# Designing a minibinder against EutA

The target is the ethanolamine utilization protein EutA from Eubacteriales, and the sequence used here may be one domain of it.

Target sequence: MEYLLSAGIDIGTTTTHLVISRIGIAVERGWGTVPKAEIKEKTILYQSPIYFTPLADGQIDLPQVQTIIHLELEKAGTTPDRI

Starting binder: DDDDDEARFVAFVLRNKRGGEVTVYILFFPRGASLEDILRAALKRLESNPDADSISIFFLARR

Co-folded model of the target and the binder:
């Protein structure tokens, strides 16, 4: 079983949030077949609050979205370069 | 360029209003790419797809 840290950032026209998960992956190899990777575990380590997506002039405000993500990554105990 | 350990692979998953998957991009970002660069690339794709309502960005962290 191998484990990966997965950060998921969901940005919609209405809401934005972030989830940090640990994904457990098993690779199965059969005789004469292509190896298969299956997700065996998904453990949520951190869930941000759900934010209204910041808008400027009816468009998603990237600087403010970035601010939210940096804040929530800090609260999750990680940084953008570690995910 | 042989420094692949510092590169970032991300998936962008575009979804419709019902949360259904519309399309998926698997992207490689070189060393030095910032979170801002990745977010900008994601939002550009969201803006150019009229069927999409949201985008999910998935990062693979190095151990």
């Amino acid at each position: 079983m191998e484990y990966l840290l997965s950060a998921g950032i969901d940005i919609g026209t209405t809401t934005t949030h972030l989830v940090i998960s640990r994904i457990g992956i098993a690779v199965e190899r059969g005789w004469g077949t292509v190896p298969k990777a299956e997700i065996k575990e998904k453990t949520i380590l951190y869930q941000s609050p759900i934010y209204f997506t910041p808008l400027a002039d009816g468009q998603i405000d990237l600087p403010q979205v970035q601010t939210i993500i940096h804040l929530e990554l800090e609260k999750a105990g990680t940084t953008p370069d570690r995910i | 360029d042989d420094d692949d350990d510092e590169a970032r692979f991300v998936a962008f998953v575009l979804r419709n209003k019902r949360g259904g998957e519309v399309t998926v991009y698997i992207l490689f970002f070189p060393r030095g790419a910032s979170l801002e660069d990745i977010l900008r690339a994601a939002l550009k794709r969201l803006e150019s797809n009229p069927d999409a309502d949201s985008i999910s960005i998935f990062f693979l962290a190095r151990r």

The site combines a target strand, around Leu5 to Gly12, with a largely hydrophobic surface that includes Leu62, Ile69, Pro80 and Ile83. The binder's third strand pairs with that strand through backbone hydrogen bonds, while its first helix covers the neighboring surface.

All structures and outcomes here reflect a computer's prediction of the interface, with nothing measured in a lab. Each round edits the current lead, which is replaced only when a variant improves on it.

## Round 1: E36L+L39V

Problem: On the binder's helix, Glu36 touches target Gln66, and Leu39 touches target Leu62, Gln66 and Ile69. What does E36L+L39V do?

Solution: It is predicted to bind worse. Leu36 adds target Leu62, but Val39 loses Gln66 and Ile69, suggesting that valine is too short.

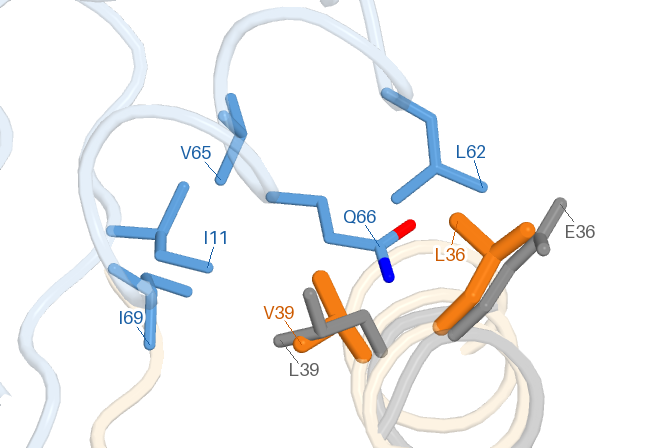
E36L+L39V near target Leu62, Gln66 and Ile69, with old side chains gray, new ones orange and target residues blue. Dashes in these pictures mark polar contacts in a single prediction; the discussion ignores those that don't recur across predictions.

## Round 2: E36L+F59L

Problem: Binder Phe59, on the third strand, pairs with target Ala7 and rests against Ala7, Ile9 and Ile83. How does F59L fare alongside E36L, beside target Gln66?

Solution: The pair underperforms in silico. Leu36 again adds target Leu62, while Leu59 retains only Ala7. The lost hydrophobic contact may be responsible, though neither edit is isolated.

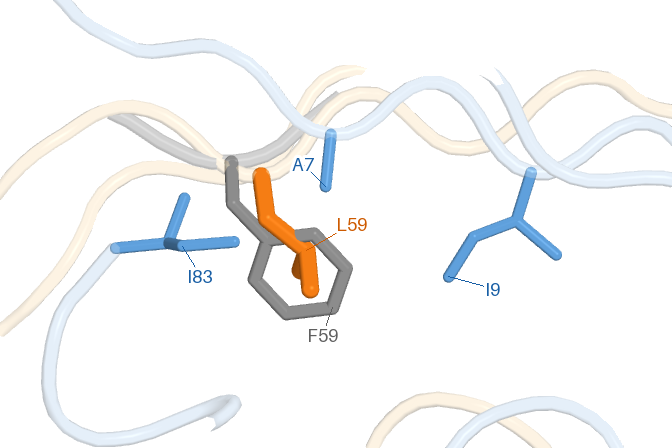
F59L beside target Ala7, Ile9 and Ile83.

## Round 3: S56Y+I57Y

Problem: Binder Ser56 hydrogen-bonds to target Asp10, and binder Ile57 pairs with target Ile9. What follows from S56Y+I57Y?

Solution: The calculation strongly disfavors it, and the binder can no longer be placed reliably. Two bulky rings mid-strand may obstruct pairing or disturb the binder's fold.

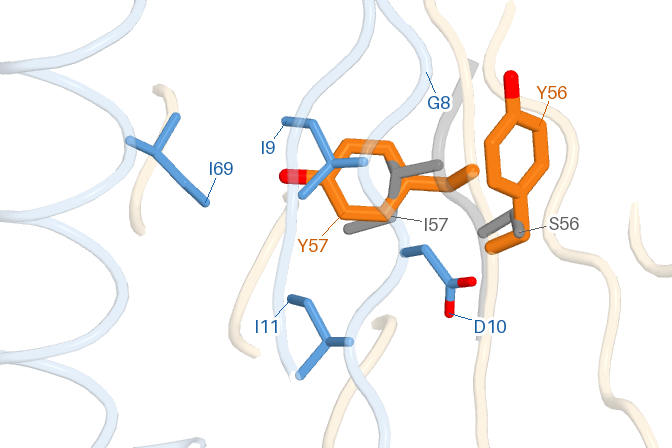
S56Y+I57Y near target Ile9, Asp10 and Ile11.

## Round 4: F58W+F59Y

Problem: Binder Phe58 lies over target Gly8, and Phe59 meets target Ala7, Ile9 and Ile83. How does F58W+F59Y compare?

Solution: It is inferior by the score. Trp58 adds target Ala7, but Tyr59 loses Ile9. A hydroxyl may suit this nonpolar patch poorly, although the tryptophan could also contribute.

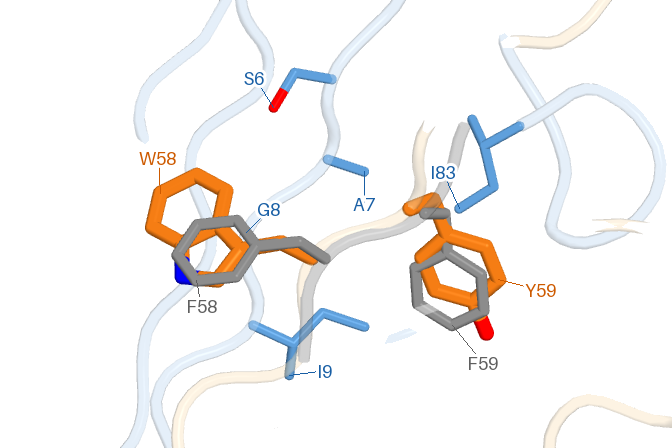
F58W+F59Y with target Ala7, Gly8, Ile9 and Ile83.

## Round 5: R63Q

Problem: The binder's last residue, Arg63, only grazes target Tyr3. Does R63Q matter?

Solution: The variant is predicted to bind better and becomes the current lead. Gln63 settles against target Leu5 and binder Leu60 meets target Ser6, though binder Leu35 loses target Ile69. A shorter, neutral side chain may let the strand's end lie closer.

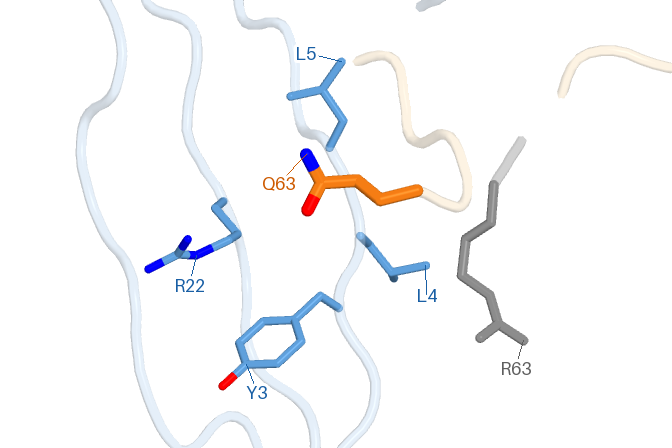
R63Q near target Tyr3, Leu4, Leu5 and Arg22.

## Round 6: L39Y+E47L

Problem: Binder Leu39 contacts target Leu62, Gln66 and Ile69, while Glu47, farther along the helix, brushes target Gln59 and Ile60. What about L39Y+E47L?

Solution: The calculation disfavors it. Tyr39 trades target Ile69 for Ile9, and Leu47 finds no lasting partner. The helix also loses contacts with target His70 and Ile11, so the ring may be displacing it.

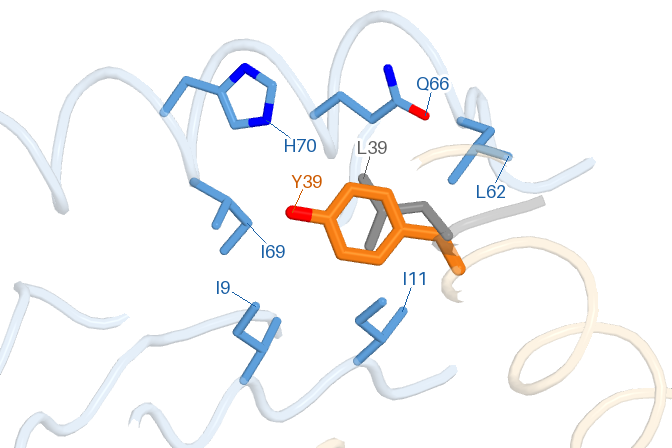
L39Y among target Ile9, Leu62, Gln66 and Ile69.

## Round 7: R8M+F58L

Problem: Arg8, on the binder's first strand, hydrogen-bonds to the backbone of target Pro80, and binder Phe58 covers target Gly8. How does R8M+F58L do?

Solution: It underperforms in silico, although binder Leu35 regains target Ile69. Met8 cannot donate arginine's hydrogen bond, and Leu58 hardly reaches target Gly8. Either loss could explain the result.

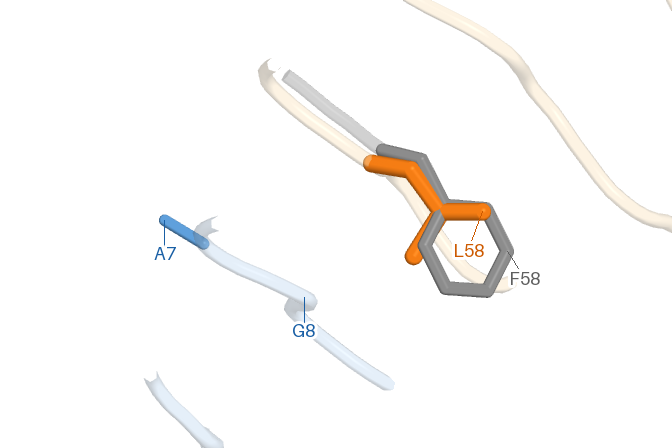
F58L beside target Ala7 and Gly8.

## Round 8: E47R+I55V

Problem: Binder Glu47 skims target Gln59 and Ile60, and binder Ile55 pairs with target Ile11. What does E47R+I55V bring?

Solution: It is superior by the score, and both edits carry forward. Arg47 only skims target Gln59, and Val55 keeps the pairing. Elsewhere, binder Leu35 regains target Ile69 and binder Asp53 gains a hydrogen bond to target Thr13, so the benefit may be indirect.

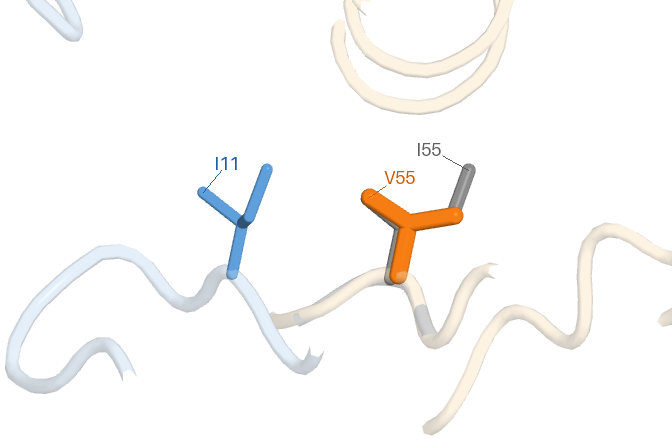
I55V beside target Ile11.

## Round 9: F59R

Problem: Binder Phe59 sits against target Ala7, Ile9 and Ile83. What happens with F59R alone?

Solution: The design is predicted to bind far worse. Arg59 touches target Ile83 and hydrogen-bonds to its backbone, but loses Ile9 and the pairing with Ala7. Binder Arg8, Glu36 and Leu43 also lose contacts. A charge in this hydrophobic patch probably unsettles the wider interface.

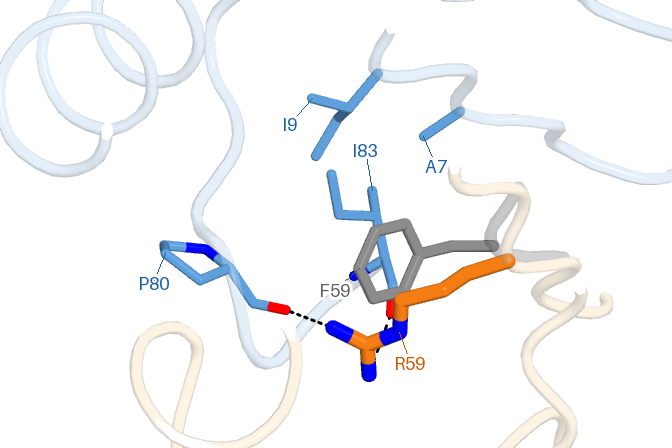
F59R near target Ala7, Ile9, Pro80 and Ile83.

## Round 10: L35F

Problem: On the binder's helix, Leu35 touches target Ile69, His70 and Pro80. What is the effect of L35F?

Solution: It is about level by the score, so the current lead stays. Phe35 keeps those partners and adds target Ile9 and Ile83, showing that extra contacts need not improve a prediction.

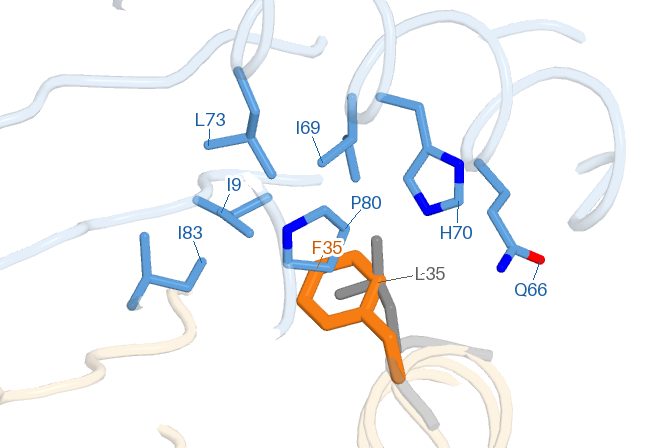
L35F among target Ile9, Ile69, His70, Pro80 and Ile83.

## Round 11: L43F+F59S

Problem: Binder helix residue Leu43 meets target Ile11, Ile60 and Leu62, and Phe59 covers target Ala7, Ile9 and Ile83. How does L43F+F59S fare?

Solution: It is far inferior by the score. Phe43 adds target Val65, but Ser59 keeps only its backbone pairing. Serine probably leaves the hydrophobic patch uncovered.

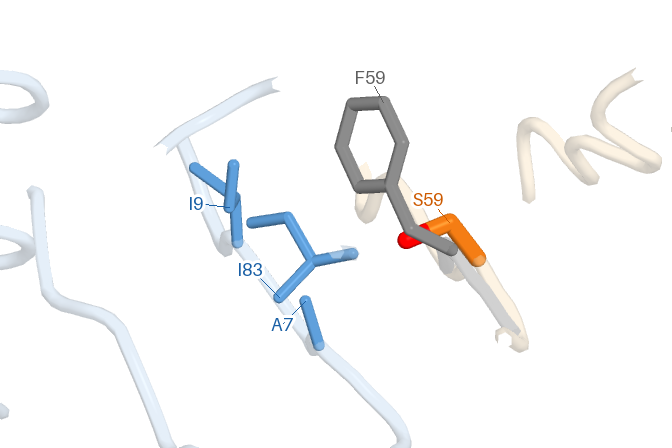
F59S beside target Ala7, Ile9 and Ile83.

## Round 12: S54A

Problem: Ser54, on the binder's third strand, lightly touches target Ile11 and Gly12. Does S54A change anything?

Solution: The calculation disfavors it. Ala54 makes the same faint contacts, but binder Asp53 loses a hydrogen bond to target Thr13. Serine may help position this end of the strand.

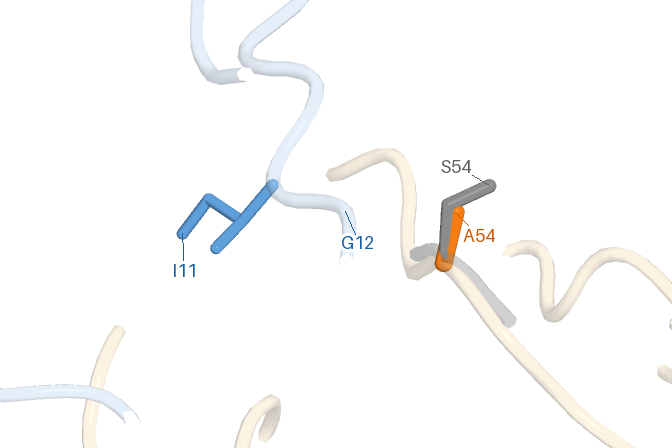
S54A beside target Ile11 and Gly12.

## Round 13: E36R+F59N

Problem: Binder Glu36 leans on target Gln66, and Phe59 on target Ala7, Ile9 and Ile83. What comes of E36R+F59N?

Solution: It underperforms badly in silico. Arg36 keeps target Gln66, while Asn59 touches and hydrogen-bonds to target Ile83 but gives up Ala7 and Ile9. The resemblance to F59R points to polarity at position 59 as the likely cause.

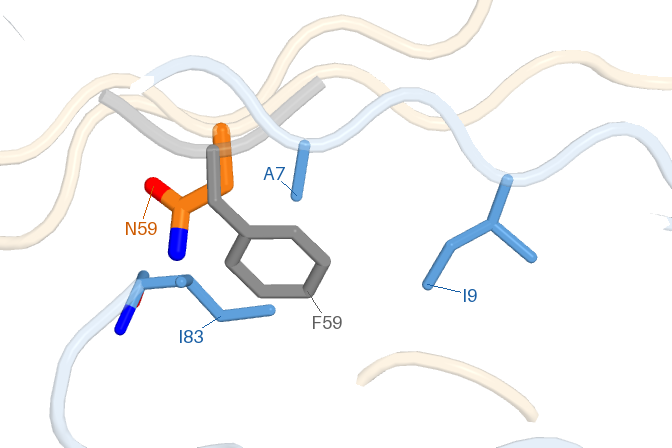
F59N near target Ala7, Ile9 and Ile83.

## Round 14: R40A+L43V

Problem: Binder Arg40 and Leu43 both contact target Leu62, and Leu43 also reaches target Ile11 and Ile60. How does R40A+L43V compare?

Solution: It is predicted to bind worse. Val43 keeps its partners, but Ala40 scarcely reaches target Leu62. Despite new contacts with target Ile9 and Ile60, binder Leu35, Leu39 and Asp53 all lose interactions, suggesting that the smaller side chains let the helix shift.

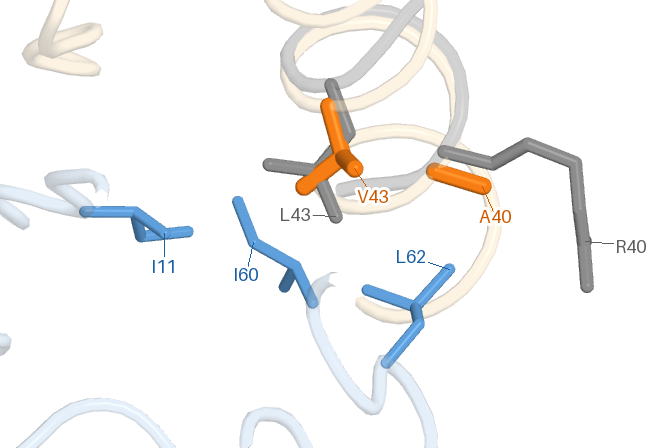
R40A+L43V with target Ile11, Ile60 and Leu62.

## Round 15: L35F+A61R

Problem: Binder Leu35 touches target Ile69, His70 and Pro80, while Ala61, on the third strand, pairs with target Leu5 and touches Ile83. What does L35F+A61R do?

Solution: It outperforms the current lead in silico and replaces it. Phe35 contacts target Ile9, Ile69 and Pro80. Arg61 keeps the pairing, lies against target Arg82 and hydrogen-bonds to the backbones of Asp81 and Arg82. Since L35F alone is neutral, the gain probably comes from these bonds, perhaps in cooperation with Phe35.

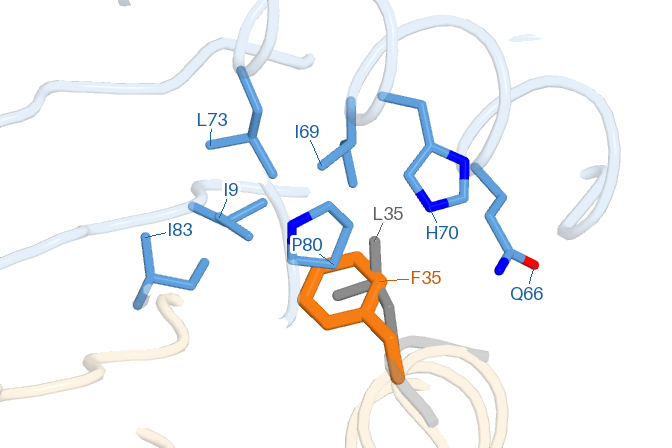
L35F near target Ile9, Ile69 and Pro80.

## Round 16: D4E

Problem: Asp4, in the binder's opening loop, grazes target Asp81. What about D4E?

Solution: The prediction is essentially unchanged, and the edit is not kept. Glu4 has no persistent target contact, consistent with a peripheral position.

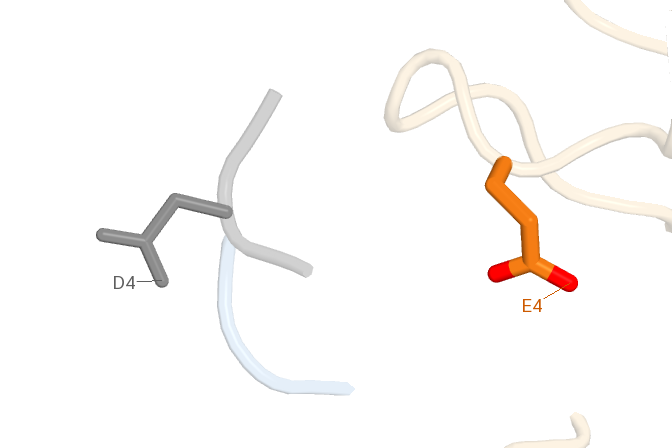
D4E, with the old binder laid onto the new pose and no target residue close enough to draw.

## Round 17: F12T

Problem: Phe12, on the binder's first strand, has no consistent contact with the target. How does F12T fare?

Solution: It is strongly disfavored by the calculation. Thr12 likewise has no target partner, yet binder Asp53 loses a hydrogen bond to target Thr13, and Phe59 loses its packing against target Ala7. Phe12 may support the binder's own fold, which these contacts cannot confirm.

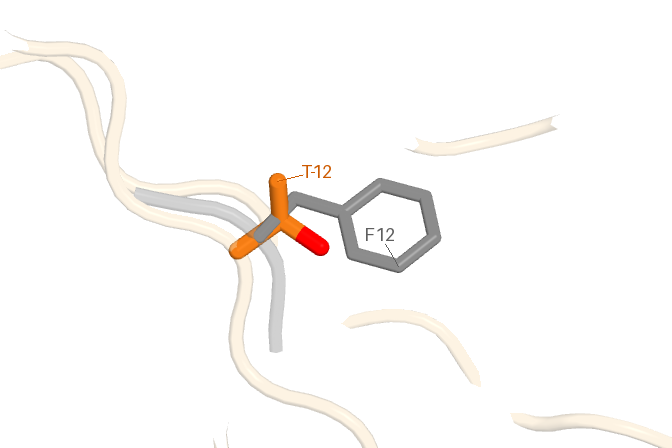
F12T, with no target residue near enough to draw.

## Round 18: R47Y+F59W

Problem: Binder Arg47 brushes target Gln59, and Phe59 contacts target Ala7, Ile9 and Ile83. What follows from R47Y+F59W?

Solution: The pair is predicted to bind far worse. Tyr47 touches target Ile60 and bonds to its backbone, and Trp59 keeps phenylalanine's partners, but binder Arg8 loses its bond to target Pro80. The contacts hardly explain so large a drop, though tryptophan may crowd the patch.

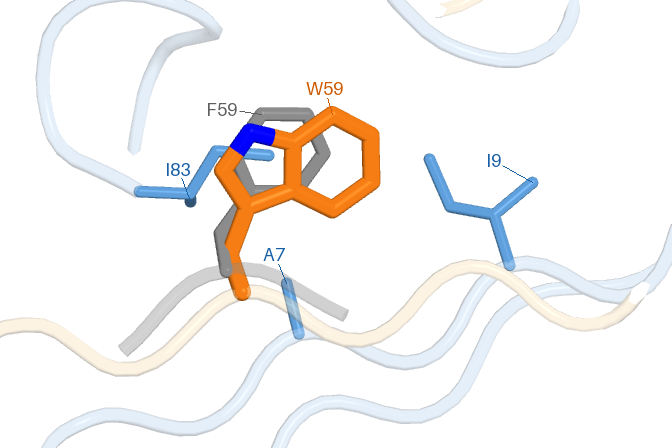
F59W beside target Ala7, Ile9 and Ile83.

## Round 19: D53N

Problem: Binder Asp53 pairs with the backbone of target Thr13 and makes a further hydrogen bond to it. What does D53N change?

Solution: It roughly ties by the score, so Asp53 stays. Asn53 makes the same bonds, suggesting that hydrogen bonding matters more here than charge.

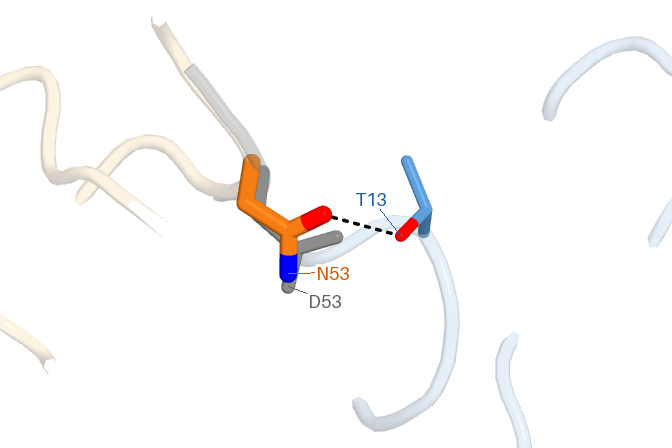
D53N beside target Thr13.

## The final design

The best design comes from round 15 and carries L35F+E47R+I55V+A61R+R63Q. It is predicted to bind far better than the start, with a confidently modelled interface.

Final binder: DDDDDEARFVAFVLRNKRGGEVTVYILFFPRGASFEDILRAALKRLRSNPDADSVSIFFLRRQ

In this model, binder Gln63 extends the backbone pairing to target Tyr3, binder Arg62 forms a salt bridge with target Glu2, and binder Arg8 bonds to the backbones of target Pro80 and Ile83.

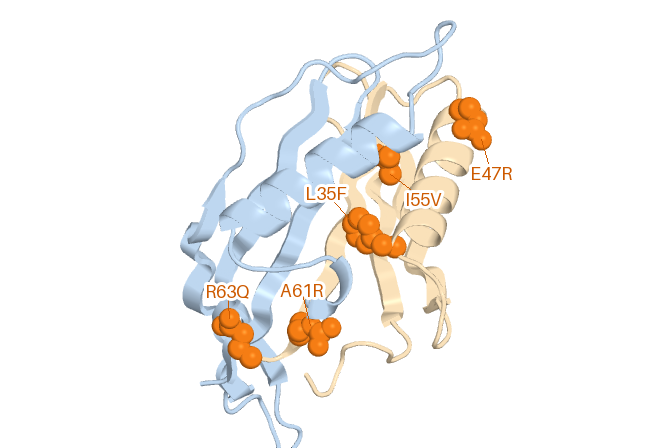
The final complex, with the target pale blue, the binder pale orange and side chains that differ from the start as orange spheres.

## What this target wants

The predictions favor a binder strand paired with the target from Tyr3 to Thr13. Along the binder, they favor a hydrogen-bonding side chain at 53, serine at 54 and phenylalanine at 58 and especially 59, where every variant with a replacement falls behind. Near the chain's end, they favor Gln63 and, alongside Phe35, an Arg61 that reaches the target's backbone, as Arg8 does.

On the binder's helix, the calculation prefers leucine at 39 and 43 against the target's hydrophobic surface, and accepts leucine or phenylalanine at 35. It disfavors polar or charged residues at 59, tyrosines at both 56 and 57, trimming 40 and 43 together, and replacing Phe12 with threonine, even though that residue lies outside the interface. Many of these preferences come from paired edits, so they are less certain for any single position.